Interviewer: The target is the bacterial damage-inducible protein DinB: MREIIIRNMKDRFNVLNELAKSLTQEQFCSKLDVPKSKSVEEHLWCIIGARESYFRALLAGQWQGFHCSLADDSDQSNYERALQETQARFDRVLCDVHWSESTEKLLASLYEHEVMHEGQMIRLVYGLGLEMPQSSQWA

The starting minibinder is: GAEELIEAVLEEFADDPAFRKHLLRRYEAYLAIAESYRKSPDLSSEEAEERIERLEEAFIDFIEAEAERKRN

The two are predicted to dock like this:
Amino acid sequence: MREIIIRNMKDRFNVLNELAKSLTQEQFCSKLDVPKSKSVEEHLWCIIGARESYFRALLAGQWQGFHCSLADDSDQSNYERALQETQARFDRVLCDVHWSESTEKLLASLYEHEVMHEGQMIRLVYGLGLEMPQSSQWA
Amino acid sequence: GAEELIEAVLEEFADDPAFRKHLLRRYEAYLAIAESYRKSPDLSSEEAEERIERLEEAFIDFIEAEAERKRN
């Protein structure tokens, strides 16, 4: 259901913003010692790119390819800004979407992609000996 | 599974309505999307099950992390 997904998307913004802000640069780029491990930076690159790509797809009514605005040499502050900018853009995008079965599936795919990365980041953060930040929403 | 986990965690935090609501919001999204995959004409049964299993793993990770953080 569309409203359920929208509410859940909004509930995670603060945690990811705080995660990106609270880590040292070393922690932000650290990986686990396992095959194909991704850092918080790599996970957030995917999350930001997916938000941007699905926002474009929602407005167009169809998938238009993946693209992330963050360049390869982006630093941690660029990620923090992009998380905040995509968060702010989400409400504006939702106002302009022509809702249909297709755009609701696109919204569900955005949510699925983001929660999959969140789950992997939870395992990564705890594997690094760190904790996920608390949000005022649940404190 | 996911149902057993969230039932146990909700019972553990029975006296915290805001936290219970927070967890139930995520569970509601998991259930809605999983049902959408099961009914999708665009997914085979095997594709739907695989995607639902991945969603379940992400949901379990979230619930366990939230419960652990709340206990501390």
């Amino acid at each position: 259901m569309r409203e359920i997904i929208i509410r859940n998307m909004k509930d995670r913004f603060n945690v990811l913003n705080e995660l990106a802000k609270s880590l040292t640069q070393e922690q932000f780029c650290s990986k686990l010692d396992v095959p194909k491990s991704k850092s918080v930076e790599e996970h957030l690159w995917c999350i930001i790119g997916a938000r941007e790509s699905y926002f474009r797809a929602l407005l167009a009514g169809q998938w238009q390819g993946f693209h992330c605005s963050l360049a390869d040499d982006s630093d941690q502050s660029n990620y923090e800004r992009a998380l905040q900018e995509t968060q702010a853009r989400f409400d504006r995008v939702l106002c302009d979407v022509h809702w249909s079965e297709s755009t609701e599936k696109l919204l569900a795919s955005l949510y699925e992609h983001e929660v999959m990365h969140e789950g992997q980041m939870i395992r990564l953060v705890y594997g690094l000996g760190l904790e996920m930040p608390q949000s005022s929403q649940w404190a | 599974g996911a149902e057993e986990l969230i039932e146990a965690v909700l019972e553990e935090f029975a006296d915290d309505p805001a936290f219970r609501k927070h967890l139930l919001r995520r569970y509601e999204a998991y259930l809605a999307i999983a049902e959408s995959y099961r009914k999708s004409p665009d997914l085979s049964s095997e594709e739907a099950e695989e995607r639902i299993e991945r969603l379940e793993e992400a949901f379990i990770d979230f619930i366990e992390a939230e419960a652990e953080r709340k206990r501390n």

Where do they meet?

Designer: The binder's second and third helices lie across a mostly helical site, where the target's hydrophobic Ile4, Ile5, Tyr111 and Val115 sit among charged residues. All structures and effects on binding here are computed, not measured.

Interviewer: Does changing the binder's alanine 65 to glycine do anything to binding?

Designer: Yes, it greatly strengthens predicted binding, making this the parent sequence. Ala65, in the third helix, rests against the target's Ile122 and Tyr126; glycine only grazes them. Losing the methyl group may let the helix settle closer: binder Asp61 now meets target Gly119, Glu68 reaches target Tyr126, and Arg51 hydrogen-bonds to target Ser109.

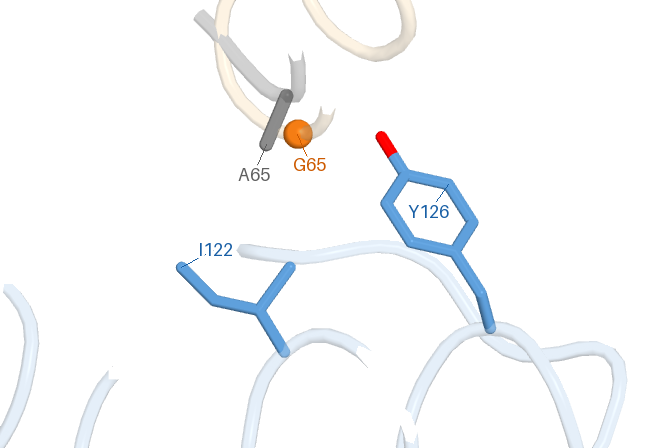
Alanine 65 to glycine near Ile122 and Tyr126, with the old side chain gray, the new orange and target residues blue. In every panel, a dashed line is a polar contact in that particular model; the text goes by what most predictions agree on, which may be fewer bonds.

Interviewer: Should histidine 22 to asparagine with leucine 55 to arginine keep, gain or lose binding?

Designer: It likely loses a great deal, with no reliable pose. His22 has no lasting contact in this parent, while Leu55 lies against the target's Glu112. Arginine could complement that charge but may be too long; either substitution could be responsible.

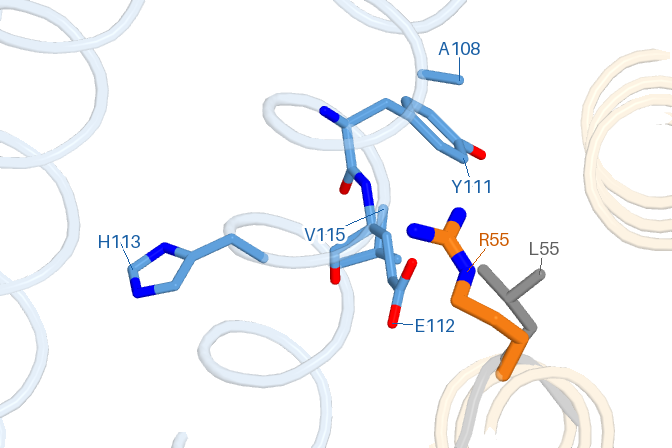
Leucine 55 to arginine, overlaid on the parent's pose, near target Tyr111, Glu112 and Val115.

Interviewer: Does arginine 26 to tryptophan with glutamate 68 to phenylalanine gain or lose affinity?

Designer: Predicted affinity falls sharply. Tryptophan touches the target's Asn8, Arg12, Tyr111 and Val115, but gives up arginine's backbone hydrogen bond to Asn8 and salt bridge to Glu118. Phenylalanine, like glutamate, meets target Tyr126. The added packing apparently cannot replace polar pairing.

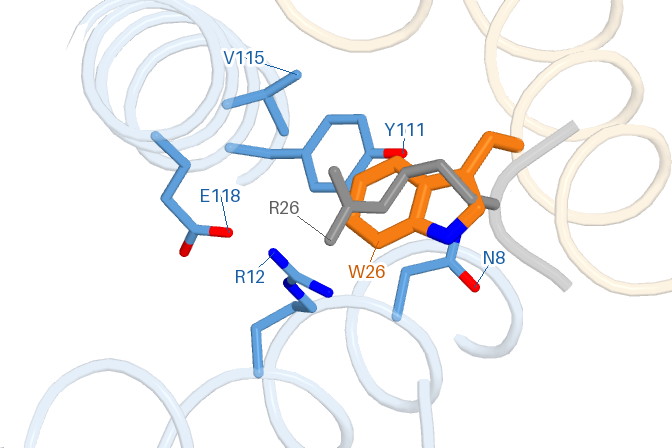
Arginine 26 to tryptophan among target Asn8, Arg12, Tyr111, Val115 and Glu118.

Interviewer: Is alanine 29 to aspartate worse at binding than the parent sequence?

Designer: Yes, far worse in the prediction, with no trustworthy pose. Ala29, in the second helix, nestles against the target's Asn8 and Tyr111, where burying a charge is probably costly.

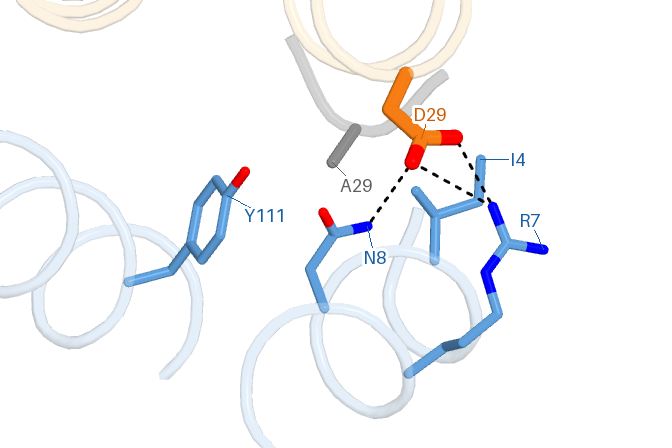
Alanine 29 to aspartate near target Ile4, Asn8 and Tyr111.

Interviewer: How would glutamate 28 to lysine with glutamate 64 to glutamine change the interaction?

Designer: It is expected to weaken it greatly, leaving the placement uncertain. Glu28 touches the target's Ile4 and forms a salt bridge with its Arg7, which lysine would repel. That is the likelier cause, since Glu64 has no regular partner.

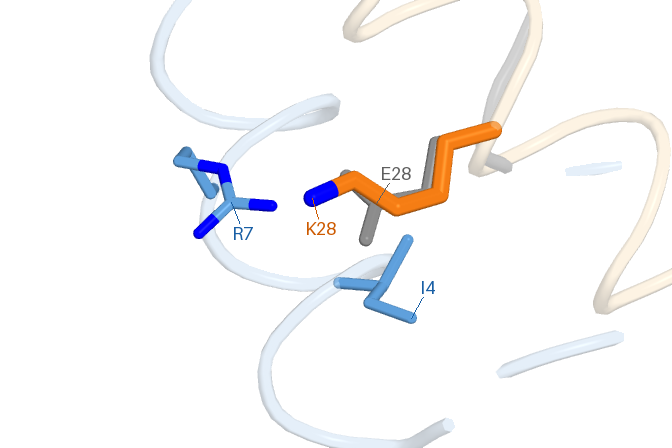
Glutamate 28 to lysine, overlaid on the parent's pose, beside target Ile4 and Arg7.

Interviewer: Is aspartate 61 to glutamate better, worse or the same for binding?

Designer: Worse, as modelled. The longer acid keeps the salt bridge to the target's Arg123 and contact with Gly119, but stops packing against Arg123, and binder Arg69 leaves target Met132. Length seems to matter alongside charge.

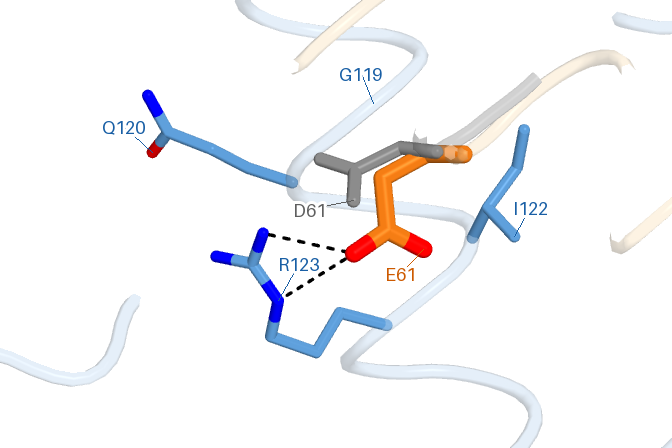
Aspartate 61 to glutamate near target Gly119 and Arg123.

Interviewer: Does alanine 29 to isoleucine with leucine 55 to aspartate affect binding?

Designer: Yes, it severely weakens predicted binding, and no convincing pose emerges. Aspartate replaces leucine's packing with a like charge beside the target's Glu112. Isoleucine's branching might also fit poorly by target Asn8 and Tyr111, but the effects cannot be separated.

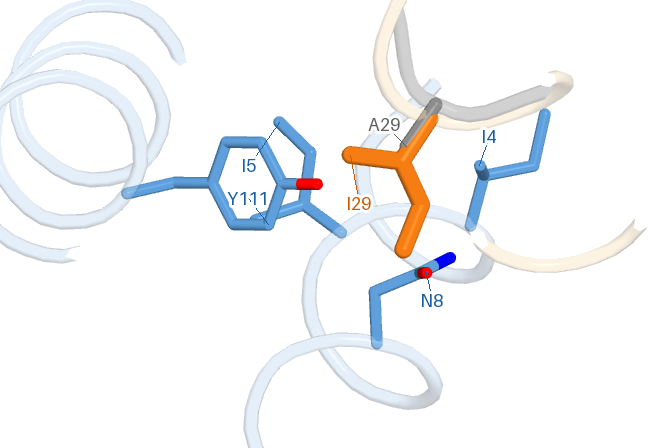
Alanine 29 to isoleucine, overlaid on the parent's pose, near target Ile4, Ile5, Asn8 and Tyr111.

Interviewer: What is expected of arginine 25 to tyrosine, glutamate 57 to isoleucine and glycine 65 to glutamine together?

Designer: A large predicted loss of binding, without a dependable pose. Tyrosine cannot make Arg25's salt bridge to the target's Asp11, and glutamine adds bulk by its Ile122 and Tyr126. Either could hurt; Glu57 has no consistent contact.

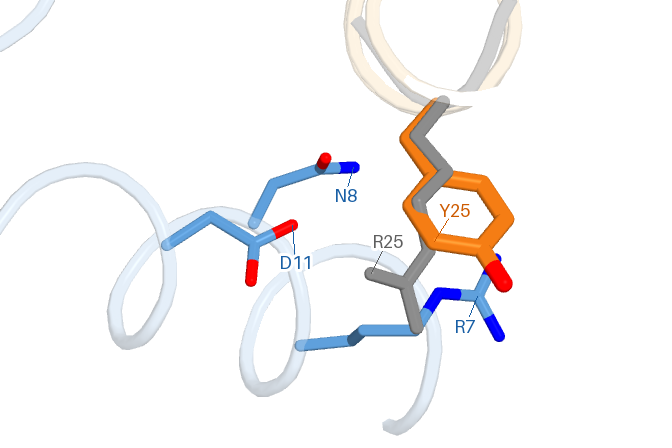
Arginine 25 to tyrosine beside target Arg7, Asn8 and Asp11.

Interviewer: Does arginine 26 to alanine with tyrosine 37 to phenylalanine gain or lose affinity?

Designer: It loses much of its computed affinity, and the pose is unresolved. Alanine cannot pair with the target's Glu118, and phenylalanine lacks the hydroxyl that hydrogen-bonds to its Glu112. Both losses may contribute.

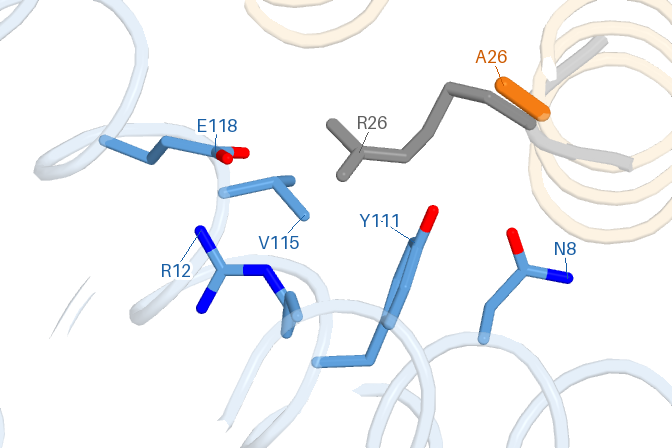
Arginine 26 to alanine, overlaid on the parent's pose, near target Asn8, Arg12 and Glu118.

Interviewer: Is arginine 26 to lysine with glutamate 68 to glutamine worse than the parent sequence?

Designer: Yes, predicted binding is much worse, with no credible pose. Lysine keeps the charge facing the target's Glu118, but lacks arginine's reach and broad hydrogen-bonding tip. Charge alone may be insufficient, though Glu68, against target Tyr126, changes too.

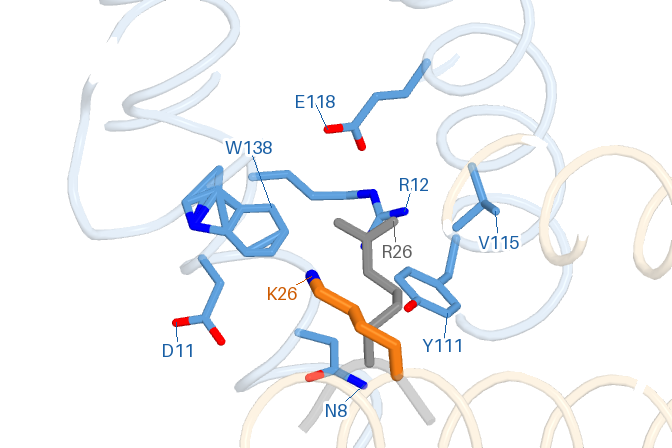
Arginine 26 to lysine near target Asn8, Arg12 and Glu118.

Interviewer: How would proline 17 to aspartate with proline 41 to glycine change the interaction?

Designer: It would strengthen it, by the prediction, and this candidate becomes the parent sequence. Neither position, in the second helix and the following loop respectively, touches the target steadily before or after, and binder Arg69 loses target Met132. The contacts don't explain the gain; a freer backbone might.

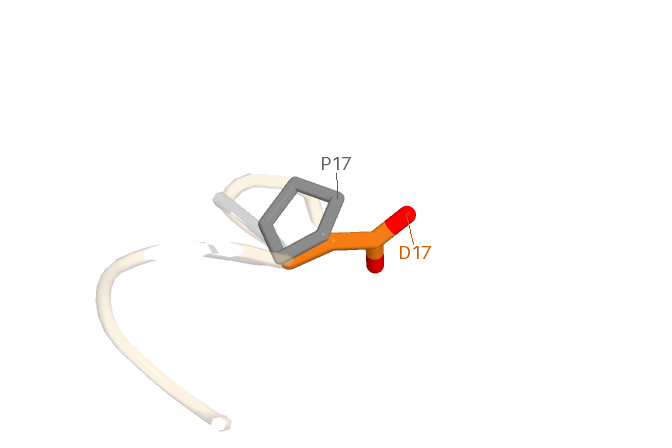
Proline 17 to aspartate, with no target residue close enough to draw.

Interviewer: Are alanine 29 to leucine, serine 36 to methionine and phenylalanine 62 to histidine together better, worse or the same?

Designer: Better in predicted binding, so all three carry forward. Leu29 trades the target's Asn8 for its hydrophobic Ile4 and Ile5, keeping Tyr111. Met36 extends serine's contact with target Met1 to Glu104 and Lys105. Phe62 only brushes the target, whereas His62 hydrogen-bonds to its Arg12 and rests on Val115. The pose shifts: binder Arg26 hydrogen-bonds to target Asn8, and Arg25 loses its salt bridge to target Asp11. No single substitution can take the credit.

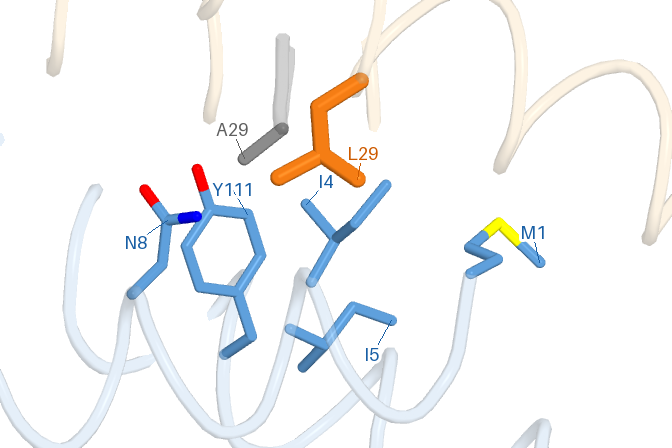
Alanine 29 to leucine among target Ile4, Ile5, Asn8 and Tyr111.

Interviewer: Does arginine 26 to histidine with alanine 32 to leucine do anything to binding?

Designer: Yes, modelled binding weakens drastically, with no settled pose. Histidine may be too short for arginine's hydrogen bond to the target's Asn8, and leucine may crowd its Met1, which Ala32 just skims.

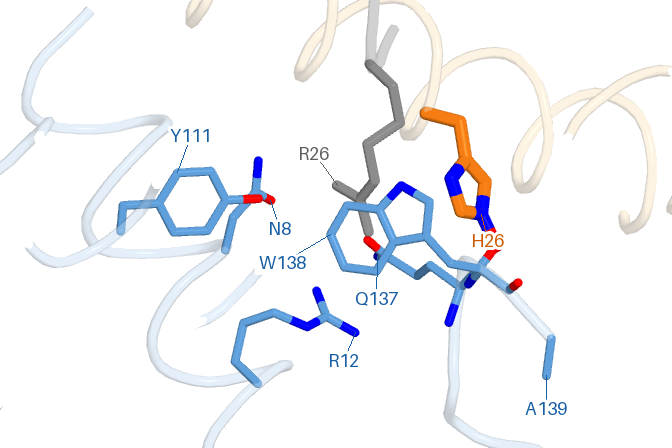
Arginine 26 to histidine near target Asn8, Arg12 and Tyr111.

Interviewer: Should arginine 26 to alanine, alanine 58 to asparagine and histidine 62 to methionine keep, gain or lose binding?

Designer: They likely lose it heavily, leaving the pose in doubt. The side chains that hydrogen-bond to the target's Asn8 and Arg12 are gone, and asparagine adds bulk where Ala58 meets its Glu112. Any could matter.

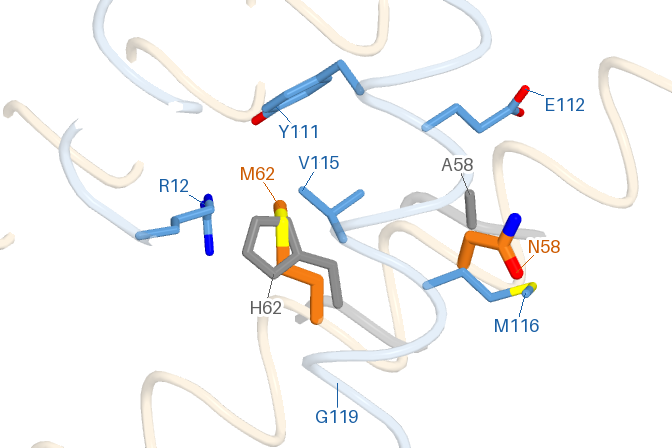
Histidine 62 to methionine and alanine 58 to asparagine near target Arg12, Glu112 and Val115.

Interviewer: Do arginine 26 to histidine, glutamate 35 to aspartate and arginine 51 to lysine gain or lose affinity?

Designer: Predicted affinity drops steeply. His26 only grazes the target's Asn8, losing the hydrogen bond, and binder His62 loses its bond to target Arg12. Position 35 stays without a steady contact and position 51 stays marginal, so losing Arg26 seems the likeliest cause.

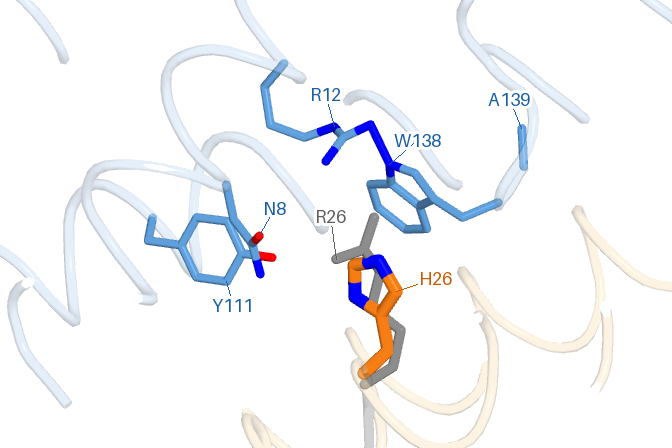
Arginine 26 to histidine beside target Asn8, Arg12 and Tyr111.

Interviewer: Is isoleucine 60 to methionine worse than the parent sequence?

Designer: No, predicted binding is comparable, and the parent stays. Neither side chain has a stable target contact from this third-helix position.

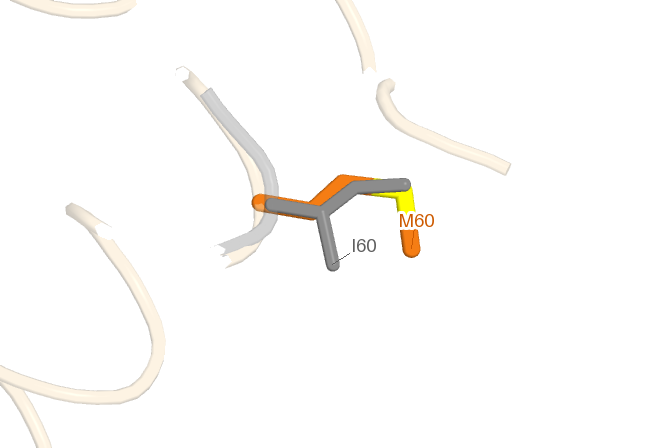
Isoleucine 60 to methionine, with no target residue close enough to draw.

Interviewer: Which design is best overall?

Designer: The one combining Asp17, Leu29, Met36, Gly41, His62 and Gly65, predicted to bind far better than the start, with a confident interface: GAEELIEAVLEEFADDDAFRKHLLRRYELYLAIAEMYRKSGDLSSEEAEERIERLEEAFIDHIEGEAERKRN

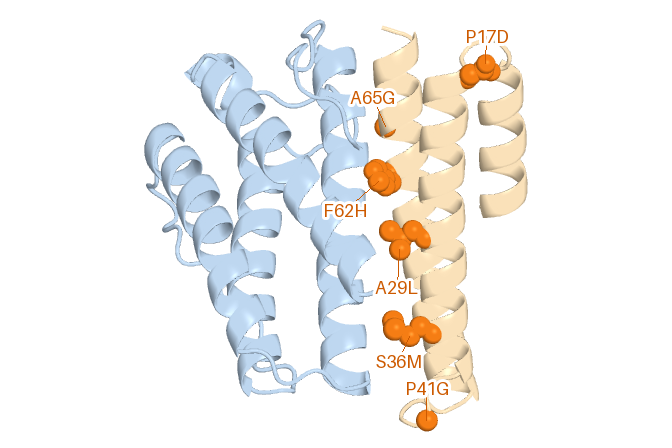
The final complex, with the target pale blue, the binder pale orange and substituted side chains as orange spheres.

Interviewer: What does this target want from a binder?

Designer: The predictions favor hydrophobic side chains at binder positions 29 and 33, covering the target's Ile5 and Tyr111, with methionine at 36 reaching its Met1 and Lys105. Around these, binder Arg26 hydrogen-bonds to target Asn8, His62 to Arg12 and Tyr37 to Glu112, while binder Asp42 and Glu64 pair with target Lys105 and Arg123. The third helix does best with Leu55 and Ala58 against target Glu112, a short acid at 61 and glycine at 65.

Avoid aspartate at 29 and glutamate at 61, each disfavored on its own. Every candidate that replaces Arg26, puts a charge at 55 or reverses the charge at 28 also fares badly in the predictions, though always alongside other substitutions.